# Nanobody substitutions against a peptidase A2 domain-containing protein

The target is a peptidase A2 domain-containing protein from candidate division MSBL1.

Target sequence: MDYDKDYFSKKPAPFLEVEISDPKSIQTTSEDAILDSGSFISTIPPHIAEELPLTIRGNPIPIYGELKETVYVCLSFLEFSFYKRIALWKLPKGHAVIGRDILNELKVVLDGKNFNFEIIDC

Starting nanobody, numbered sequentially: QVKLEESGGGLVQAGGSLRLSCAASGSVSAIDYTGWFRQAPGKEREFVADILFDDDRTYYADSVKGRFTIYRDNYKNTVYLQMNSLKPEDTAVYYCNAFSEKLNGLYWGQGTQVTVSS

This is the structural model for those sequences.
């Protein structure tokens, strides 16, 4: 899988498209997500929660000193599906984040020299 | 590894009341929330109510607000739906569900029939 070569200051980063749904619905939407081992939790832009809509909200959690709303979702990509409570976070580029809550369930090989990555089922 | 068993459905006159039960077994400590959906003949399954186990926060469909109450009993691992002021349009099969992040899944019961006669 190739990195996104146009991400911030042209420092390529590992992106893939994820499908997001309310766990009780077959309706899905797609968003580009960065693989970010520096994030303890996965996130989606808040507008996604309104578009689906996502009906079940969890308690807010603090992220860098700000309270962020949470939602219960099904996240799918490749052959994987994850039922998670994730945060709503508006980032400048409007992308989603796959954090350690998901990454710690996978084996990921980052090949930054070739700007590609591989996700291996554990 | 969560099994859900609904009960409490039946025939009731309009204006009457019923209480549905959703008993959970198996990995019940892994459940994050439980809720109810219903499906009338020829219609899509629709949301009724949810309860979050973290703080007992509840969510209701507009069509049932003020008439239905969802609550739980942790000793019995059971979630209840108290249905008051029932109307013929409440006639449906009612399904409970349970979401678990830890088990990576959404679990459904088999459903219980509620019939409201005029």

All structures and binding effects here are computed, not measured.

## Arginine 57 to glutamate, leucine 106 to isoleucine

Problem: The binder's Arg57 (CDR2) hydrogen-bonds to target Asn59, and its Leu106 (CDR3) lies against target Pro23, Lys24 and Tyr83. Does predicted binding survive these substitutions intact?

Solution: Yes, and it improves, making this variant the parent for subsequent substitutions. Glu57 forms a salt bridge with target Arg57 and backbone hydrogen bonds there and at Gly58, while Ile106 loses Lys24. Replacing like charges with opposite ones plausibly helps, though neither substitution is isolated.

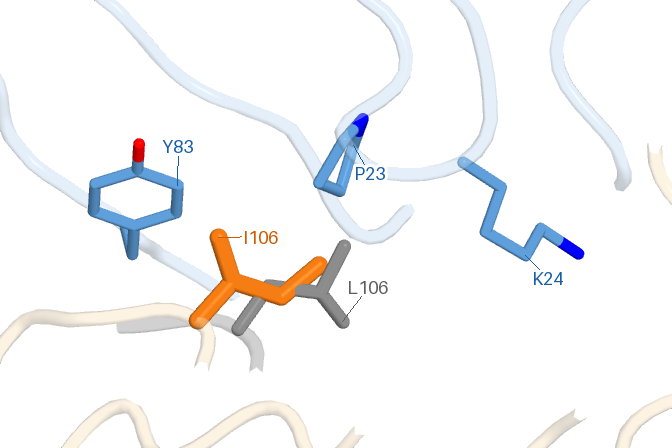
Leucine 106 to isoleucine (old side chain gray, new orange) beside target Pro23, Lys24 and Tyr83 (blue). Throughout, dashed lines are the polar contacts of just the one model drawn; the discussion ignores those that don't recur across predictions.

## Aspartate 54 to glutamate, tyrosine 59 to leucine

Problem: In CDR2, Asp54 grazes target Asn59 and Tyr59 rests on target Thr55. Do these substitutions weaken modelled binding?

Solution: No, they strengthen it, and both are kept. Glu54 hydrogen-bonds to Asn59 and pairs with target Arg85, probably through its longer reach. Leu59 touches target Thr55 and Arg57, so either could contribute.

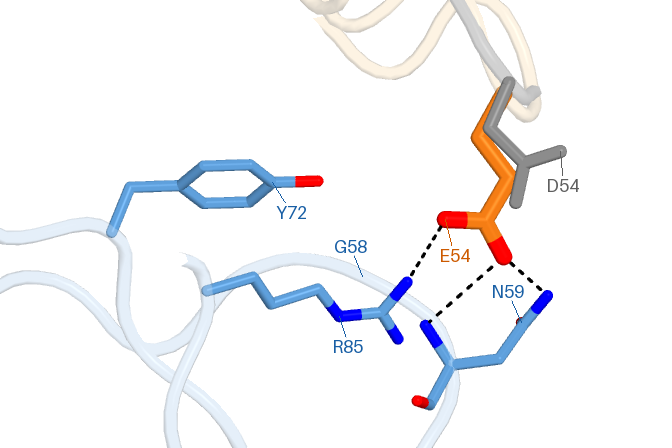
Aspartate 54 to glutamate near target Asn59 and Arg85.

## Aspartate 32 to threonine, aspartate 50 to phenylalanine

Problem: Asp32 (CDR1) brushes target Tyr72, and Asp50 (CDR2) forms salt bridges with target Lys24 and Arg57. True or false: these substitutions favor predicted binding.

Solution: False; they strongly disfavor it, and no reliable pose emerges. Phenylalanine cannot form those salt bridges, but Thr32 may be just as responsible.

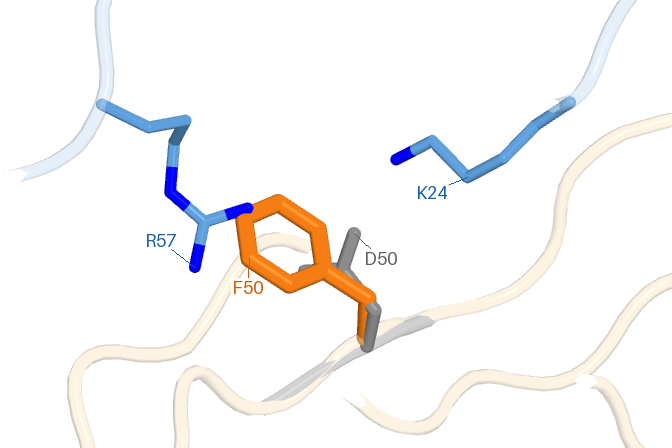
Aspartate 50 to phenylalanine, overlaid on the parent's pose, near target Lys24 and Arg57.

## Asparagine 104 to glutamate, glycine 105 to proline

Problem: In CDR3, Asn104 hydrogen-bonds to the target backbone at Ser81 and Tyr83 and touches Phe82, while Gly105 skims Tyr83. Is this pair bad news for binding?

Solution: Yes, predicted binding suffers badly, leaving the placement uncertain. Glutamate lacks the amide hydrogens that suit this strand's backbone, and proline may distort the binder's loop.

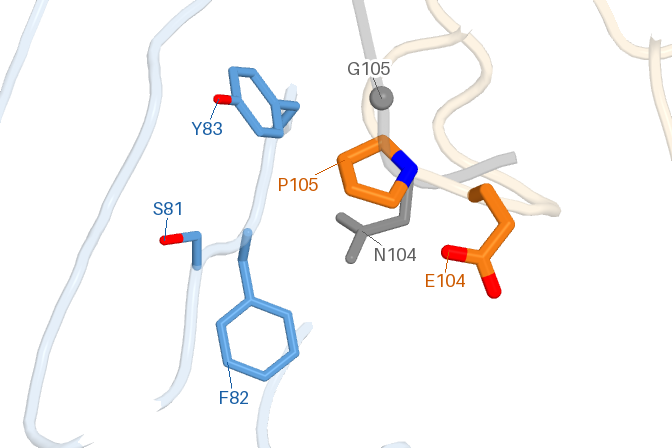
Asparagine 104 to glutamate and glycine 105 to proline beside target Ser81, Phe82 and Tyr83.

## Glutamate 101 to phenylalanine, asparagine 104 to threonine

Problem: Glu101 (CDR3) touches target Lys84 and hydrogen-bonds to the Arg85 backbone, and Asn104 holds the same strand. Rate this pair as positive, negative or null for predicted affinity.

Solution: Negative, most likely, and strongly so. No dependable complex is modelled, perhaps because both polar attachments to the strand are disturbed together.

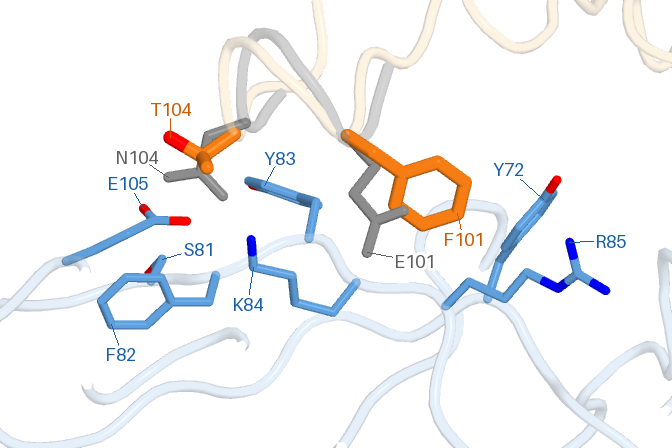
Glutamate 101 to phenylalanine and asparagine 104 to threonine along target Ser81 to Arg85.

## Glutamate 101 to aspartate

Problem: Glu101 meets target Lys84 and Arg85 without a salt bridge. If built, would this variant outbind the parent?

Solution: Most likely, yes, by prediction, and it becomes the parent. Asp101 keeps those contacts and adds a salt bridge and backbone hydrogen bond with Lys84, while binder Asn104 reaches target Glu105. The shorter side chain apparently positions the charge better.

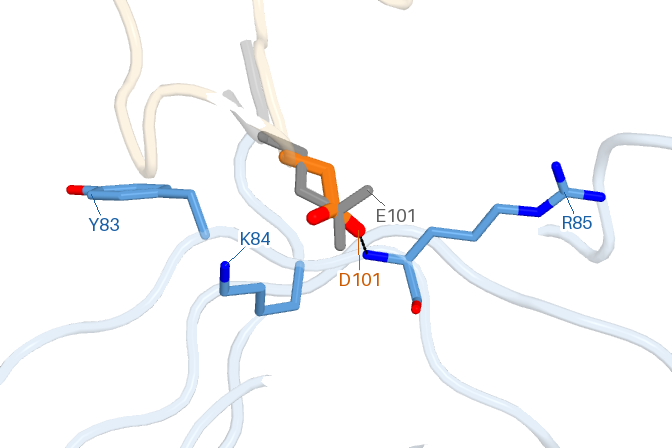
Glutamate 101 to aspartate beside target Lys84 and Arg85.

## Glutamate 57 to tyrosine

Problem: Binder Glu57 holds target Arg57 through a salt bridge and a backbone hydrogen bond. Does modelled binding survive this substitution intact?

Solution: No, it weakens. Tyr57 merely leans on the arginine, suggesting that a ring is a poor replacement for a complementary charge.

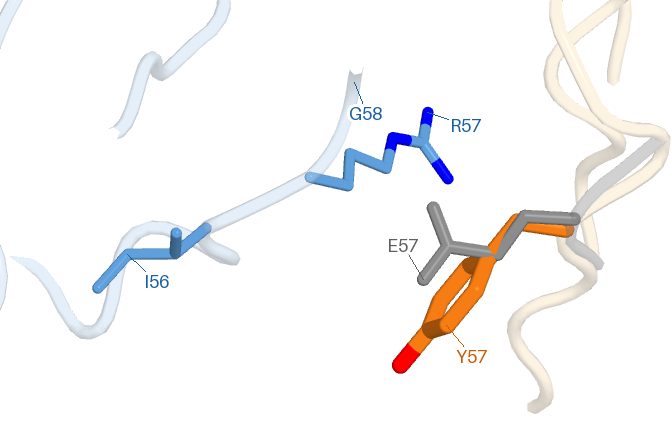
Glutamate 57 to tyrosine beside target Arg57.

## Aspartate 32 to histidine, aspartate 50 to threonine, phenylalanine 99 to proline

Problem: Asp32 touches target Tyr72, Asp50 pairs with target Arg57, and Phe99 (CDR3) nestles among target Pro23, Tyr72, Tyr83 and Lys84. Is this variant a weaker binder?

Solution: Yes, far weaker in the prediction, and the pose changes. His32 hydrogen-bonds to target Glu69, which Pro99 just grazes, and Thr50 meets target Asn59 and Leu67. Losing both ring and charges plausibly undoes the original fit.

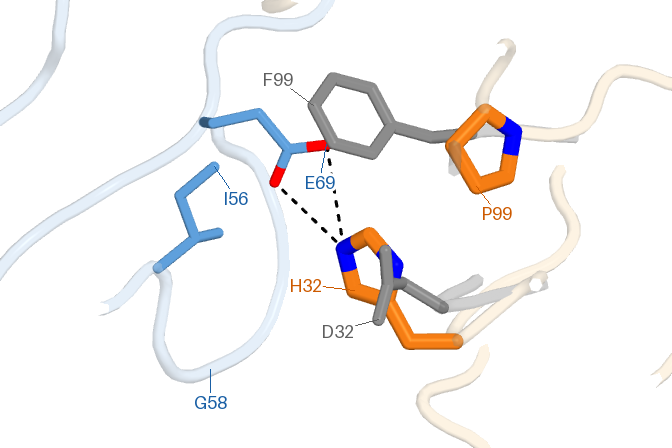
Phenylalanine 99 to proline and aspartate 32 to histidine near target Glu69, with the parent overlaid on the new pose.

## Tyrosine 33 to phenylalanine, glutamate 57 to arginine

Problem: Tyr33 (CDR1) rests on target Tyr72, and Glu57 pairs with target Arg57. True or false: these substitutions favor predicted binding.

Solution: False; they disfavor it. Phe33 adds contact with target Pro23 and Ile56, but the salt bridges from binder positions 50, 54 and 57 disappear. Repulsion between the arginines is a likely contributor.

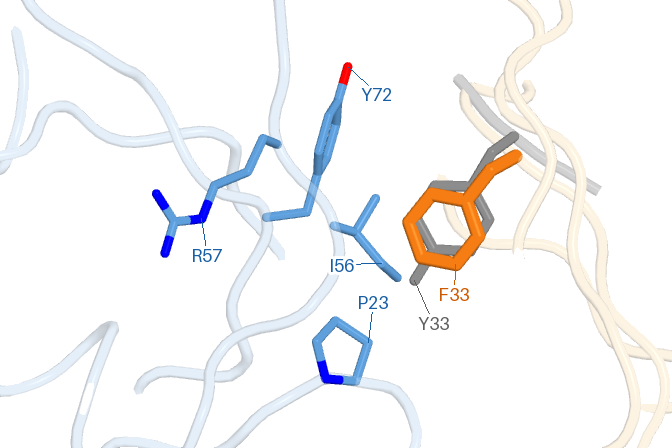
Tyrosine 33 to phenylalanine among target Pro23, Ile56 and Tyr72.

## Leucine 59 to glycine, glycine 105 to lysine, isoleucine 106 to aspartate

Problem: Leu59 covers target Thr55 and Arg57, while Gly105 skims target Tyr83 and Ile106 presses against it. Is this combination bad news for binding?

Solution: Yes, predicted binding drops sharply, with no trustworthy pose. Removing nonpolar side chains and putting charges beside an aromatic ring could both be costly.

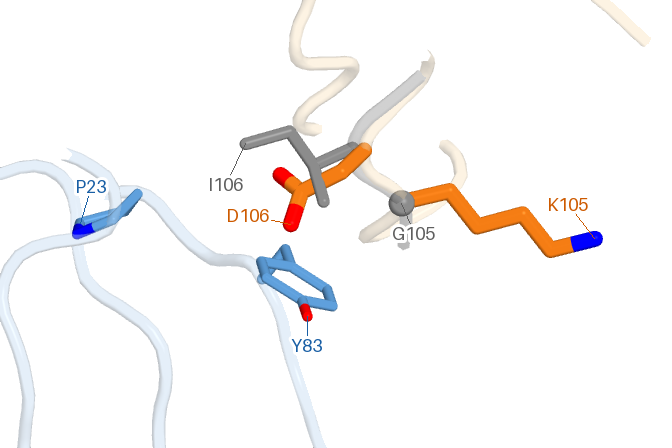
Isoleucine 106 to aspartate and glycine 105 to lysine, overlaid on the parent's pose, near target Pro23 and Tyr83.

## Aspartate 101 to glutamate, glycine 105 to arginine

Problem: Asp101 grips target Lys84 and the Arg85 backbone, and Gly105 brushes target Tyr83. Rate this pair for predicted affinity: positive, negative or null.

Solution: Negative, most likely. Glu101 gives up the salt bridge and backbone hydrogen bond with Lys84, and Arg105 gains nothing. Undoing the earlier shortening could alone explain the decline.

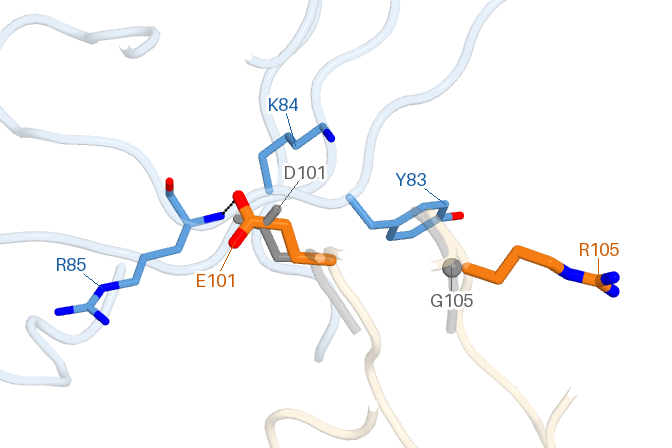
Aspartate 101 to glutamate and glycine 105 to arginine beside target Tyr83, Lys84 and Arg85.

## Glutamate 54 to isoleucine, phenylalanine 99 to valine, aspartate 101 to asparagine

Problem: Glu54 engages target Asn59 and Arg85, Phe99 sits between target Tyr72 and Tyr83, and Asp101 pairs with target Lys84. Would this variant beat the parent?

Solution: Probably not; it is predicted to fall far short and has no credible pose. Both acids and the ring go together, so their separate costs are unknown.

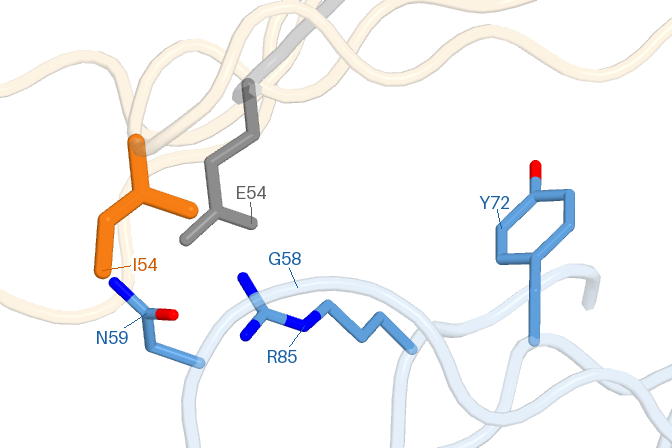
Glutamate 54 to isoleucine near target Asn59 and Arg85.

## Tyrosine 33 to leucine, phenylalanine 53 to serine, aspartate 55 to asparagine

Problem: Tyr33 touches target Tyr72. In CDR2, Phe53 has no lasting target contact and Asp55 grazes target Gly58. Does predicted binding survive these substitutions intact?

Solution: Yes, and it improves, so all three carry forward. Leu33 still meets Tyr72, Ser53 remains unengaged, and Asn55 hydrogen-bonds to target Asn59. Binder Glu57 also bonds to the Gly58 backbone, and Leu59 reaches target Lys24. CDR2 may sit better, though no single substitution can take credit.

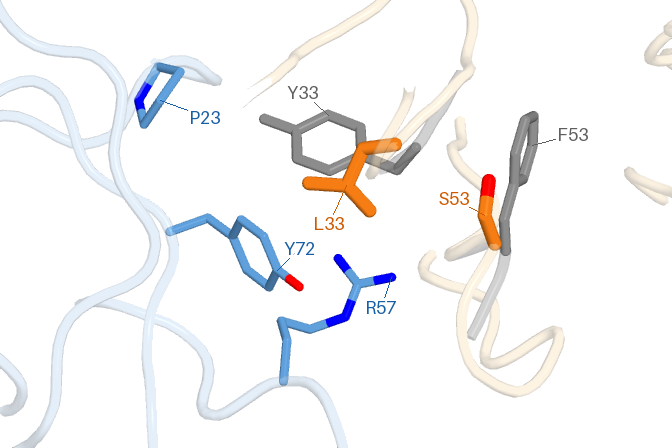
Tyrosine 33 to leucine and phenylalanine 53 to serine, with target Pro23, Arg57 and Tyr72.

## Glutamate 54 to aspartate, leucine 59 to tyrosine, phenylalanine 99 to tryptophan

Problem: Glu54 bonds to target Asn59 and Arg85, Leu59 spans target Lys24, Thr55 and Arg57, and Phe99's target neighbors now include Val73. Do these substitutions weaken modelled binding?

Solution: Yes, greatly. Asp54 hardly reaches Arg85, Tyr59 retains only Thr55, and Trp99 loses Val73. Reversing earlier gains probably contributes, leaving tryptophan's own effect unclear.

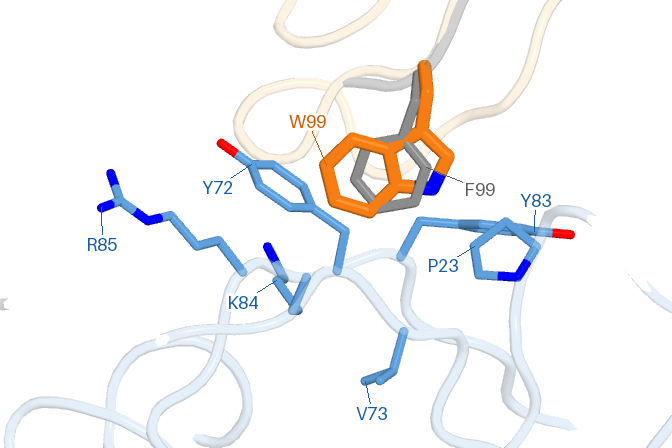
Phenylalanine 99 to tryptophan among target Pro23, Tyr72, Val73, Tyr83 and Lys84.

## Threonine 58 to serine, leucine 59 to lysine

Problem: Thr58 (CDR2) skims target Arg57, and Leu59 lies across target Lys24, Thr55 and Arg57. True or false: this pair favors predicted binding.

Solution: False; it disfavors it. Ser58 stays peripheral, while Lys59 keeps only Thr55, plausibly repelled by the target's positive charges.

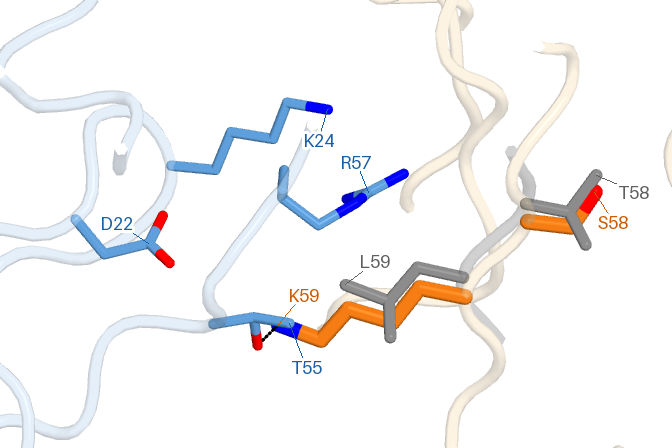
Leucine 59 to lysine and threonine 58 to serine near target Lys24, Thr55 and Arg57.

## Leucine 52 to valine, phenylalanine 99 to tyrosine, aspartate 101 to proline

Problem: Leu52 (CDR2) and Phe99 both touch target Tyr72, and Asp101 holds target Lys84 and Arg85. Is this combination bad news for binding?

Solution: Yes, predicted binding suffers. Val52 shifts to target Arg57, and Tyr99 hydrogen-bonds to the target backbone at Val73 and Lys84. Pro101 touches Tyr72 and Lys84 but loses the salt bridge and the Arg85 bond, which may outweigh the gains.

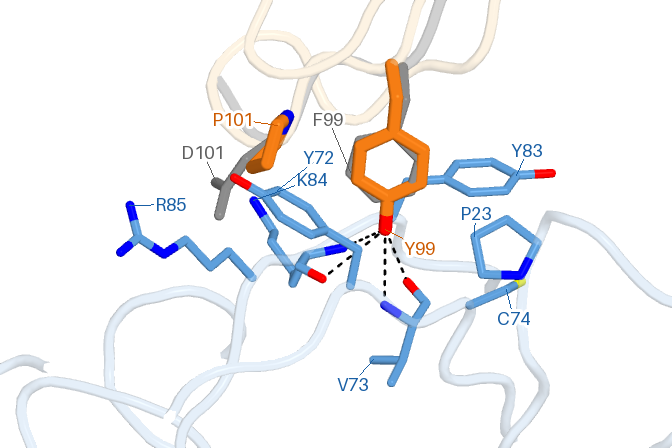
Phenylalanine 99 to tyrosine and aspartate 101 to proline near target Tyr72, Val73, Lys84 and Arg85.

## Threonine 58 to arginine

Problem: Thr58 makes only glancing contact with target Arg57. Rate this substitution as positive, negative or null for predicted affinity.

Solution: Null, most likely, so the parent stays. Arg58 is equally peripheral, which probably explains why its charge is tolerated.

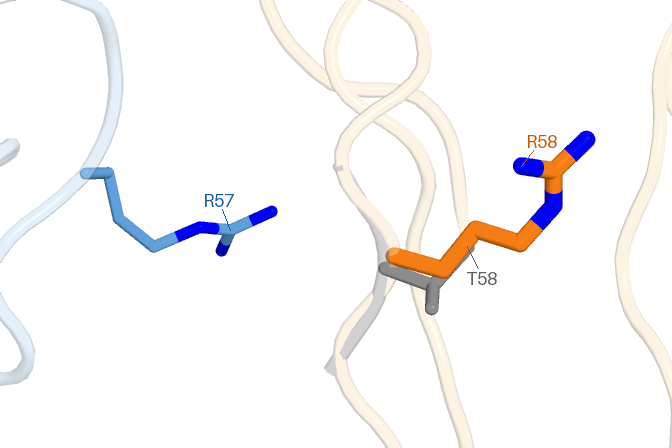
Threonine 58 to arginine near target Arg57.

## Aspartate 32 to threonine

Problem: Asp32 sits against target Tyr72. If built, would this variant beat the parent?

Solution: Probably not; it is predicted to fall far short. Thr32 still touches Tyr72, and small contact shifts elsewhere do not explain so large a drop. This substitution may also account for the earlier decline alongside Phe50.

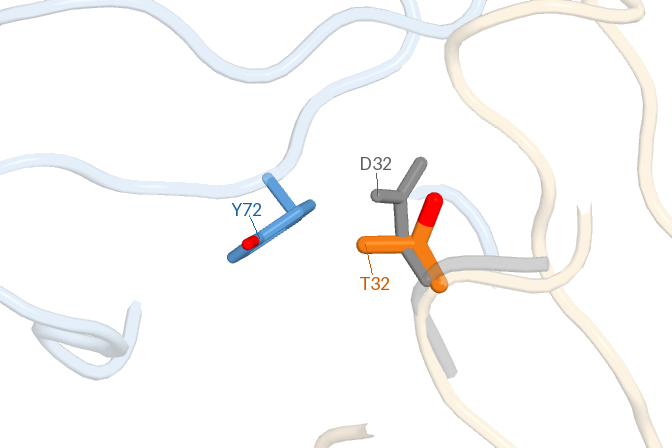
Aspartate 32 to threonine beside target Tyr72.

## What this target wants

The best design is the variant that introduces Leu33, Ser53 and Asn55. It has a confidently modelled interface and is predicted to bind far better than the starting nanobody.

Final sequence: QVKLEESGGGLVQAGGSLRLSCAASGSVSAIDLTGWFRQAPGKEREFVADILSENDETLYADSVKGRFTIYRDNYKNTVYLQMNSLKPEDTAVYYCNAFSDKLNGIYWGQGTQVTVSS

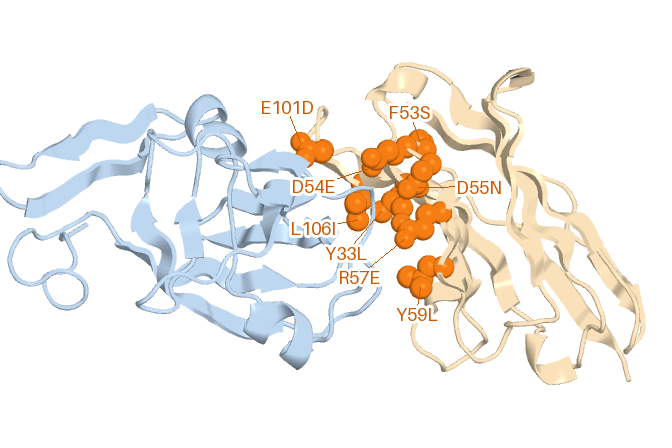
The final complex, with the target pale blue, the binder pale orange and side chains that differ from the start as orange spheres.

The predictions favor acids of the right length facing the target's positive charges: binder Asp50 and Glu57 at Arg57, long Glu54 at Arg85, and short Asp101 at Lys84. Binder amides supply hydrogen bonds, Asn55 to target Asn59 and Asn104 to the strand backbone at Ser81 and Tyr83.

Nonpolar side chains complete the favored interface. Binder Phe99 sits between target Tyr72 and Tyr83, with Leu33 and Leu52 against the former and Ile106 against the latter, while Leu59 and framework Phe37 and Phe47 meet target Lys24. Most of these preferences rest on combined substitutions or modelled contacts alone.

Binder position 58 tolerates arginine, but the predictions argue against positive charge at 57 or 59, against shrinking Phe99 or replacing Asn104, and against giving up the interface acids, including Asp32, whose contacts understate its importance.